Side-chain edits in a minibinder against a DUF86 domain-containing protein

The starting design was a helical minibinder of 87 residues, modelled with its first and fourth helices against the target, a DUF86 domain-containing protein from Methanocorpusculaceae. All structures and binding outcomes described here were computed, not measured.

Target sequence: MSPRKDIQVYLLDILTQIEVIESELPAISREEFMKRALYQNAMIRSIEVIGEAAKNIPDTYKAEHPEIMWKQMAGTRDKLIHGYAAIDLVQIWNILQYDIPSLKIDIQKLMSG

Starting binder sequence: MKTLSELLDELFDALADPGSDDDYIYDLGRQLVAASRELLGTIPDPEEARRRIAEVEKALADGDEDAFFRLIHENQHWINRQAAASR

A model of the two together, with the target as the first chain:
């Protein structure tokens, strides 16, 4: 399978999960997120898919786009698979609120070029 | 001496780890501010950089943890883009 075809699939996977987060997150208060495992699990799953897609993108492609924090997407997924208790829910909330919008802009640029 | 990229990686890892020492996180934040100031002479919009740096500095000085953590998440992508552009 061609690495360049796979890259566009992985970028689409990332963007799709960002759009899922954006469609659901505005209805969830921080207080509800901290209390409700249902919301936590839904958002964490989206972050896991983003990180997995980032891990599958070739390092040569990532080196062409150093403006994107690829390592941190993959690193978040790696912490999540070591166990739910290994990650701070406040940090997950901050990723959803502040990191995801920036990532969307960057991924859209890559896909529109 | 830590590069801007190394500081961003360490800070992100420390923020994600609930066992991290807050004093360590704040020290990384101060180092990030200092490294970001070194970019001021090389970036296209130094006034936006000064504003972003000042916001982080104010949160550190006030001991405002919620603001500090929020500002780090908001600014790390912008900082990373500036570092990537300056090579």
């Amino acid at each position: 399978m061609s690495p360049r075809k796979d890259i566009q699939v992985y970028l689409l996977d990332i963007l799709t999960q960002i759009e899922v987060i954006e469609s659901e997150l505005p209805a969830i208060s921080r207080e509800e997120f901290m209390k409700r495992a249902l919301y936590q699990n839904a958002m964490i799953r989206s972050i896991e898919v983003i990180g997995e897609a980032a891990k599958n993108i070739p390092d040569t492609y990532k080196a062409e786009h150093p403006e994107i924090m690829w390592k941190q997407m993959a690193g978040t997924r790696d912490k999540l698979i070591h166990g739910y208790a290994a990650i701070d829910l406040v940090q997950i909330w901050n990723i959803l609120q502040y990191d995801i919008p920036s990532l969307k802009i960057d991924i859209q640029k890559l896909m529109s070029g | 001496m830590k590069t801007l990229s190394e500081l961003l990686d360490e800070l992100f890892d420390a923020l994600a780890d609930p066992g991290s020492d807050d004093d360590y996180i704040y020290d990384l934040g101060r180092q990030l501010v200092a490294a970001s100031r070194e970019l001021l002479g090389t970036i296209p919009d130094p006034e936006e950089a000064r504003r972003r740096i000042a916001e982080v500095e104010k949160a550190l000085a006030d001991g405002d943890e919620d603001a500090f953590f929020r500002l780090i998440h908001e600014n790390q992508h912008w900082i990373n883009r500036q570092a990537a552009a300056s090579r």

Binder helix 1 lay along target Met69, Lys71, Gln72 and Lys79, and the following loop reached target Ile87. On helix 4, binder His73, Gln76 and His77 converged on target Asp99 through hydrogen bonds. To either side, that helix met target Tyr98 and the target loop containing Pro66 and Glu67. Each trial edited the best binder so far, called the template.

Trial 1, Asp9His + Phe12Met, replaced an aspartate that formed a salt bridge with target Lys71 and a phenylalanine that rested on target Gln72. Predicted affinity was lower than the template's. The variant could not be placed reliably. Loss of the charge pair, the aromatic ring or both may have been responsible.

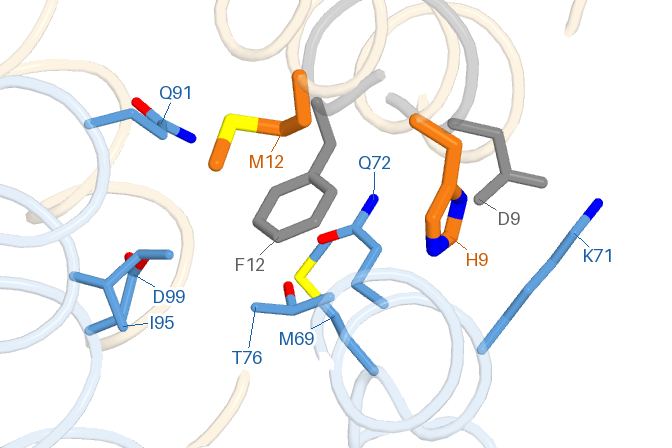
Asp9His + Phe12Met laid onto the template's pose near target Lys71 and Gln72, with old side chains gray, new ones orange and target residues blue. These views use one predicted model apiece and draw its polar contacts as dashes; only those that persist from model to model count as bonds in the text.

Trial 2, Glu74Asp, shortened a helix 4 side chain that lay against target Tyr98. The edit brought predicted binding down and left the binding mode uncertain. Since the charge was unchanged, aspartate's shorter reach or weaker helix preference may have mattered.

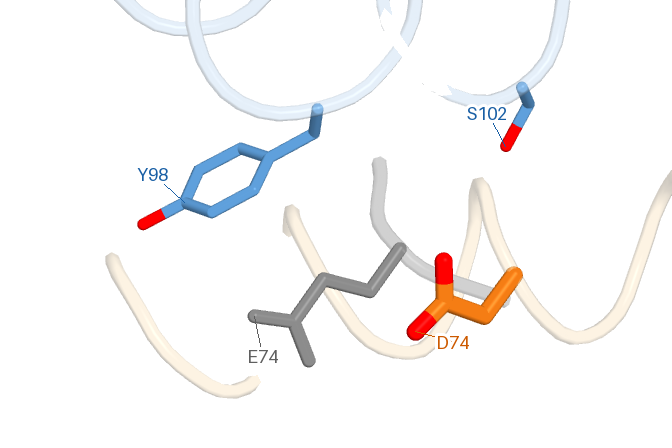
Glu74Asp beside target Tyr98 and Ser102.

In trial 3, Arg70Leu changed another binder residue in contact with target Tyr98. The variant looked like a worse binder than the template in the prediction, and no dependable complex emerged. Arginine can lay its long, charged side chain across an aromatic ring, which leucine probably could not mimic.

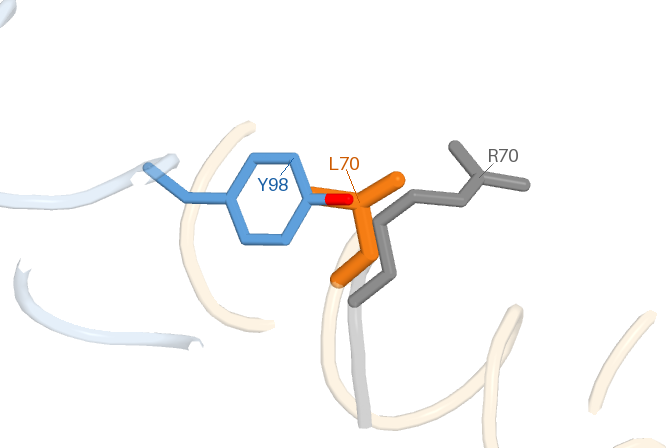
Arg70Leu laid onto the template's pose beside target Tyr98.

Trial 4, Phe12Leu + Glu74Gln, altered residues that touched target Gln72 and Tyr98, respectively. Computed affinity fell below the template's, and the new contacts were unresolved. A ring and a negative charge were removed together, so this trial could not separate their effects.

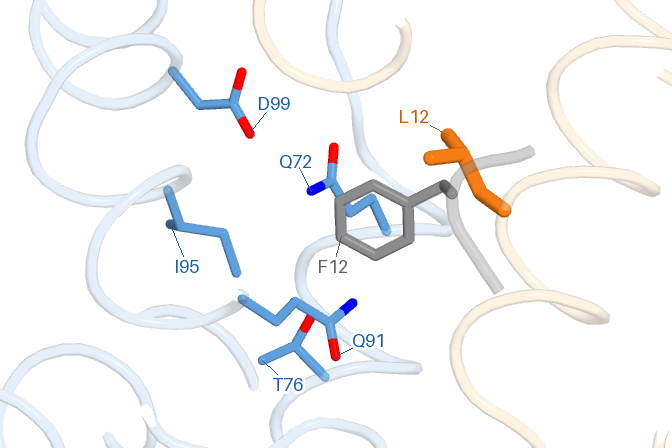
Phe12Leu among target Gln72, Thr76 and Ile95.

Trial 5 was Asp17Glu + Asn80Gln. Binder Asp17, in the loop, had no stable target partner, whereas binder Asn80 hydrogen-bonded to the backbone of target Pro66 and Glu67 and touched target Met69. Modelled binding went down relative to the template, with no well-defined placement. The longer amide may have fitted the target loop poorly, although the edit at 17 could also have contributed.

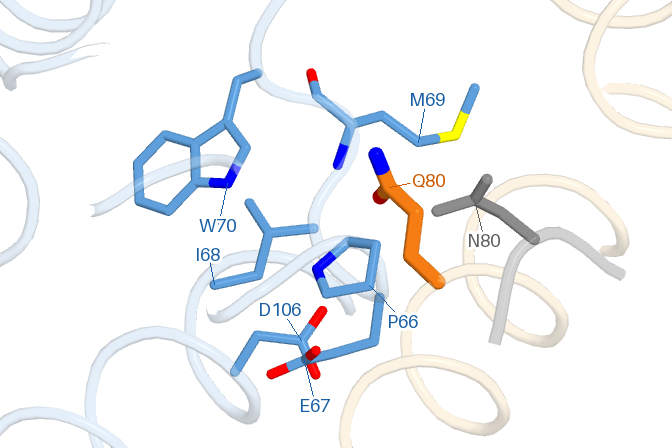
Asn80Gln laid onto the template's pose near target Pro66, Glu67 and Met69.

Trial 6 was Ala16Asn + His73Tyr. The alanine touched target Lys79, while the histidine hydrogen-bonded to target Gln91 and Asp99 and sat against target Asn94 and Tyr98. The variant was predicted to be a poorer binder than the template, and its orientation was uncertain. Tyrosine may have been too large for the histidine's polar site, but neither edit was tested alone.

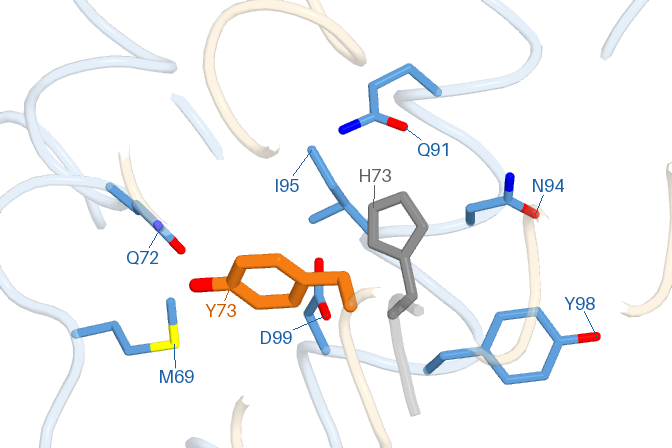
His73Tyr laid onto the template's pose among target Gln91, Asn94, Tyr98 and Asp99.

Trial 7, Asp17Pro + Arg81Lys, changed the unengaged loop aspartate and an arginine that hydrogen-bonded to target Ser102 and paired with target Asp106. Predicted affinity was similar to that of the template, which was retained. Binder Pro17 met target Leu80, Gln91, Ile92 and Ile95, while binder Lys81 kept the salt bridge and touched target Glu67. The bonds to target Ser102 disappeared, as did some packing against target Met69, Lys71 and Tyr98, so gains and losses may have cancelled.

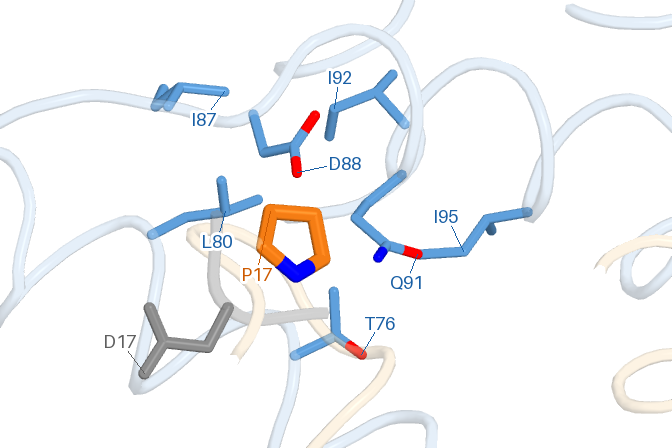
Asp17Pro near target Leu80, Gln91, Ile92 and Ile95, with the template laid onto the new pose.

Trial 8, Arg70Asn, put a short amide in place of the arginine on target Tyr98. Predicted binding dropped relative to the template, and no trustworthy contacts could be assigned. Together with the leucine result, this suggested that the position needed length or positive charge.

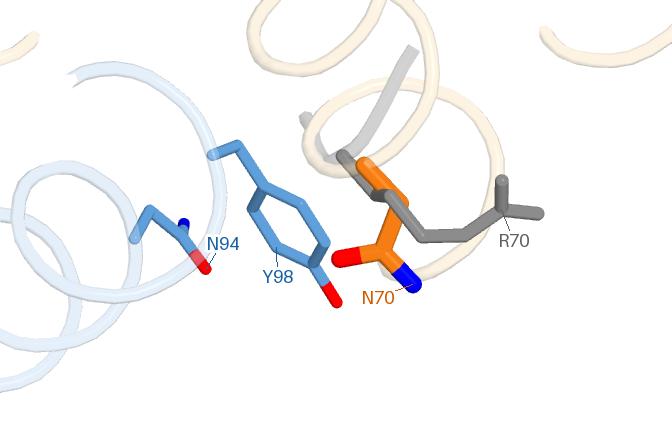
Arg70Asn laid onto the template's pose beside target Asn94 and Tyr98.

Trial 9 made Phe12Leu alone, removing the ring that rested on target Gln72. In the model, this looked like a weaker binder than the template, with no settled position on the target. Hydrophobic character alone apparently did not replace the ring's size and flat shape.

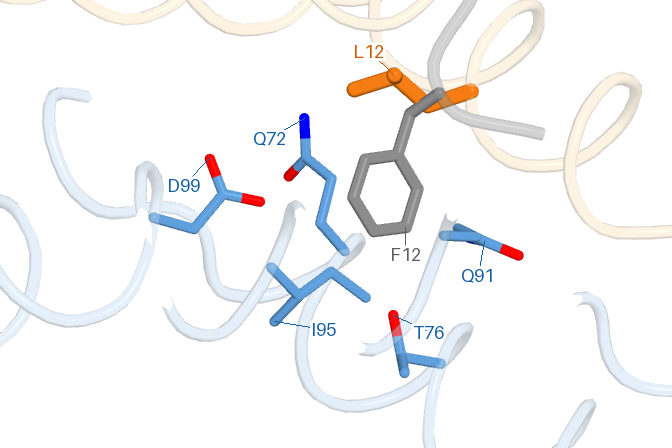
Phe12Leu with target Gln72, Thr76, Gln91 and Ile95.

Trial 10, Asp9Asn + Phe12Ile, neutralized the partner of target Lys71 and replaced the ring on target Gln72 with a branched chain. Expected affinity was lower than the template's, and the interface was poorly defined. This fitted a preference for phenylalanine at binder position 12, though the missing charge may also have counted.

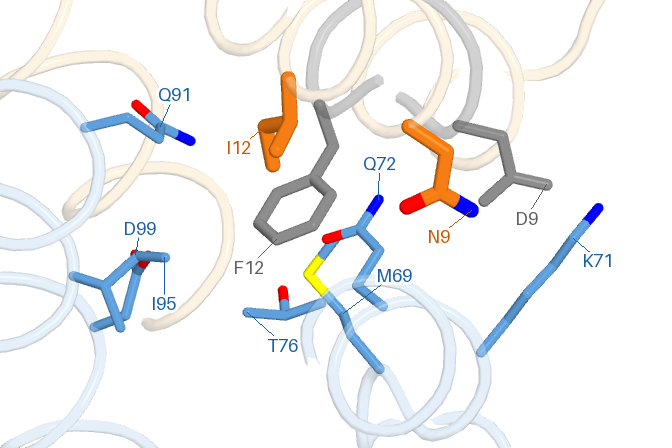
Asp9Asn + Phe12Ile laid onto the template's pose near target Met69, Lys71 and Gln72.

Trial 11, Asn80Ser, shortened the residue bonded to the backbone of target Pro66 and Glu67. Computed binding declined from the template's level, and the variant had no reliable placement. Serine was perhaps too short to engage that loop.

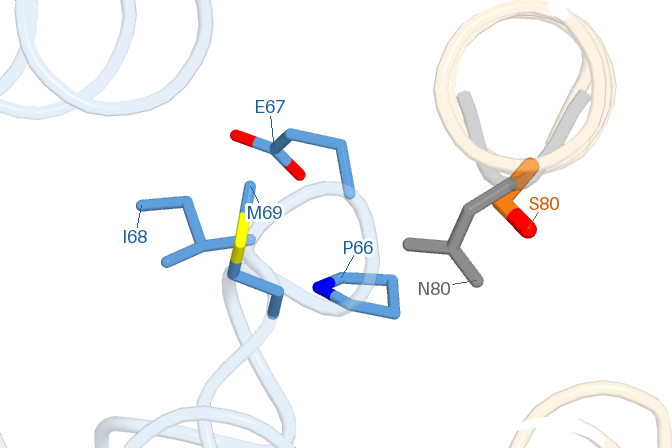
Asn80Ser beside target Pro66, Glu67, Ile68 and Met69.

Trial 12, Ala16Leu, enlarged the small helix 1 residue that touched target Lys79. The variant was predicted to be a better binder than the template and replaced it. Binder Leu16 contacted target Thr76, Lys79, Ile87 and Gln91, and its backbone hydrogen-bonded to that of target Asp88. Binder Phe12 also reached target Met69, binder Leu15 met target Gln91, and binder Asp66 paired with target Arg30. Leucine probably filled space that alanine had left open, outweighing losses that included the hydrogen bonds from binder Gln76 to target Asp99 and from binder Asn80 to target Pro66.

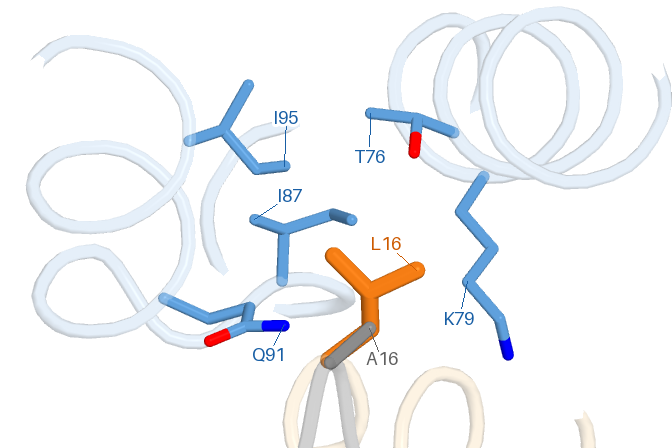
Ala16Leu among target Thr76, Lys79, Ile87 and Gln91.

Trial 13, Asn80Arg, replaced an asparagine that now only rested against target Glu67. Predicted affinity was far higher than the template's, and the edit was carried forward. Binder Arg80 also lay against target Glu67, and binder Gln76 gained hydrogen bonds to target Gln72 and Asp99. The salt bridge from binder Asp9 to target Lys71 was lost, along with hydrogen bonds to target Ser102. A positive charge may suit the nearby glutamate, but no salt bridge appeared between them, and the contacts did not explain the size of the gain.

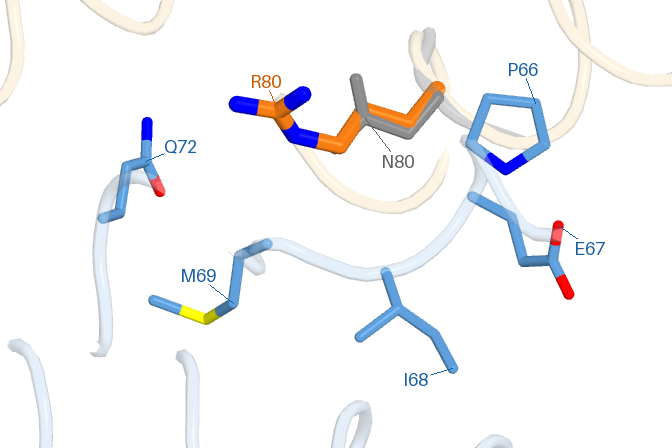
Asn80Arg beside target Pro66, Glu67, Met69 and Gln72.

Trial 14, Arg81Tyr, exchanged the arginine paired with target Asp106 for an aromatic residue. Predicted binding went down against the template. Binder Tyr81 touched target Glu67 instead, and binder Phe12 lost contact with target Met69 and Ile95. Since the earlier lysine variant had kept the salt bridge, positive charge was plausibly the useful feature here.

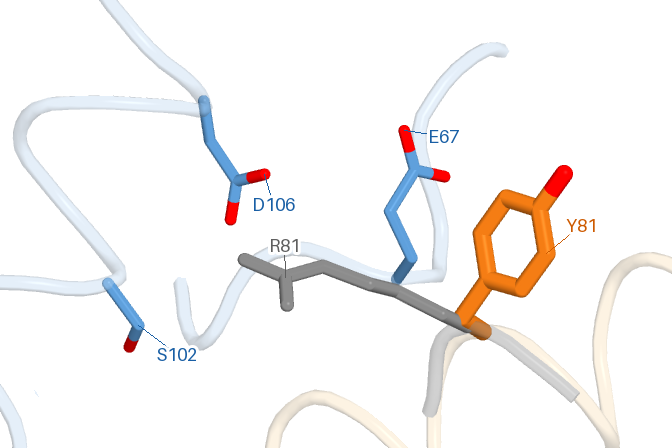
Arg81Tyr with target Glu67, Ser102 and Asp106.

Trial 15, His73Phe + His77Arg, replaced both histidines bonded to target Asp99. The first also bonded to target Gln91, and the second touched target Met69 and Ser102. The modelled variant looked like a far worse binder than the template and could not be positioned with confidence. Phenylalanine cannot make histidine's side-chain hydrogen bonds, and arginine may have been too long, but their separate effects remained unknown.

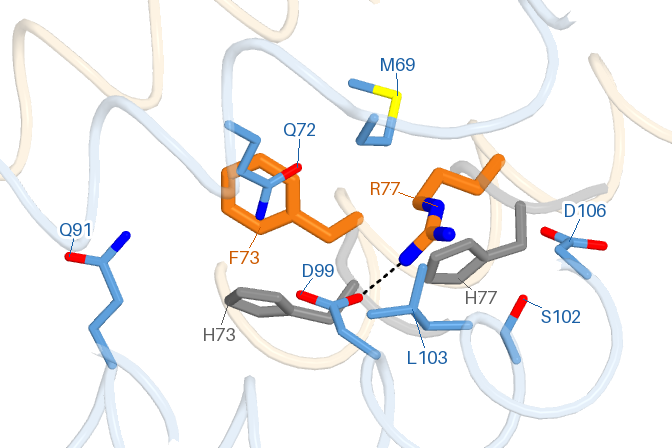
His73Phe + His77Arg around target Met69, Gln91, Asp99 and Ser102.

Trial 16, Phe69Tyr, added a hydroxyl to a helix 4 ring that only grazed target Asn94. Computed affinity was lower than the template's. Binder Tyr69 made marginal contact with target Gln91 and Asn94. Elsewhere, binder Asp9 lost a hydrogen bond to target Gln72, and binder Phe12 left target Met69 and Ile95. The hydroxyl seemingly found no partner to offset these losses.

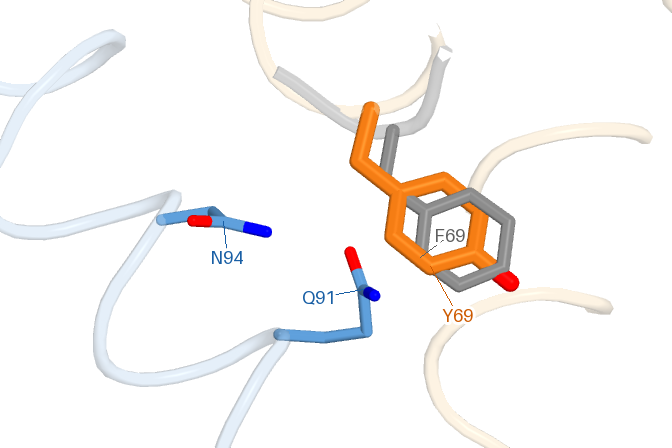
Phe69Tyr near target Gln91 and Asn94.

Trial 17, Pro18Val + Phe69Asp, changed a loop proline lying on target Ala86 and Ile87, together with the ring near target Asn94. Predicted binding went up, and the variant became the template. Binder Val18 contacted target Ala86, Ile87 and Asp88 and formed a backbone hydrogen bond with that alanine, while binder Asp69 hydrogen-bonded to target Gln91. Replacing proline frees a backbone NH, and aspartate can accept a bond from glutamine, so either edit could have helped. A new salt bridge from binder Asp13 to target Lys79 had also appeared in trials 14 and 16, and was therefore unlikely to be the sole cause.

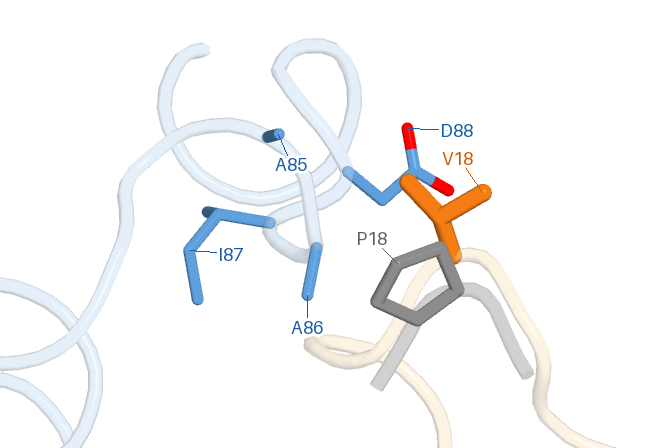
Pro18Val beside target Ala85, Ala86, Ile87 and Asp88.

The best design overall carried Ala16Leu + Pro18Val + Phe69Asp + Asn80Arg. It was predicted to bind far better than the starting design, and its interface was modelled with confidence.

Final binder sequence: MKTLSELLDELFDALLDVGSDDDYIYDLGRQLVAASRELLGTIPDPEEARRRIAEVEKALADGDEDAFDRLIHENQHWIRRQAAASR

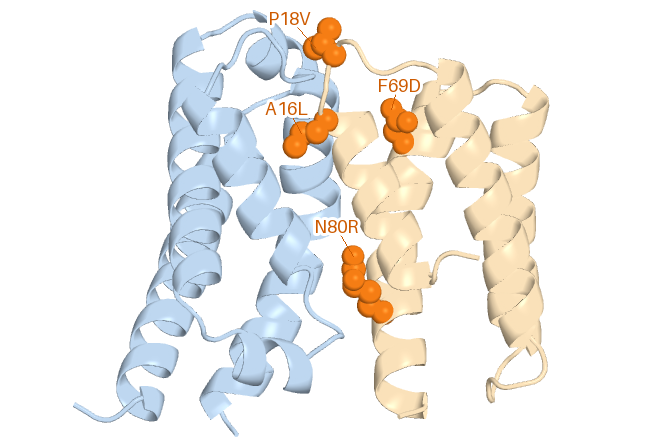
The final complex, with the target pale blue, the binder pale orange and side chains that differ from the start as orange spheres.

Against this target, the predictions favored a binder with hydrophobic packing from helix 1 and a polar face on helix 4. On helix 1, this meant phenylalanine at 12 against target Met69, Gln72 and Ile95, and leucine at 16 among target Thr76, Lys79 and Ile87. On helix 4, it meant histidines at 73 and 77 bonding to target Asp99, with the long side chains of arginine at 70 and glutamate at 74 against target Tyr98. Positive charge at 81 suited target Asp106, and arginine at 80, tested only with binder Leu16 present, was strongly favored beside target Glu67. Valine at 18 and aspartate at 69 were favored as a pair, engaging the backbone of target Ala86 and target Gln91, respectively.

The predictions argued against leucine at binder position 12, shorter side chains at 70 and 74, serine at 80, and tyrosine at 69 or 81. Replacing binder Asp9 was disfavored too, though it was tested only alongside edits at 12. The change most clearly to avoid was replacing both histidines that face target Asp99.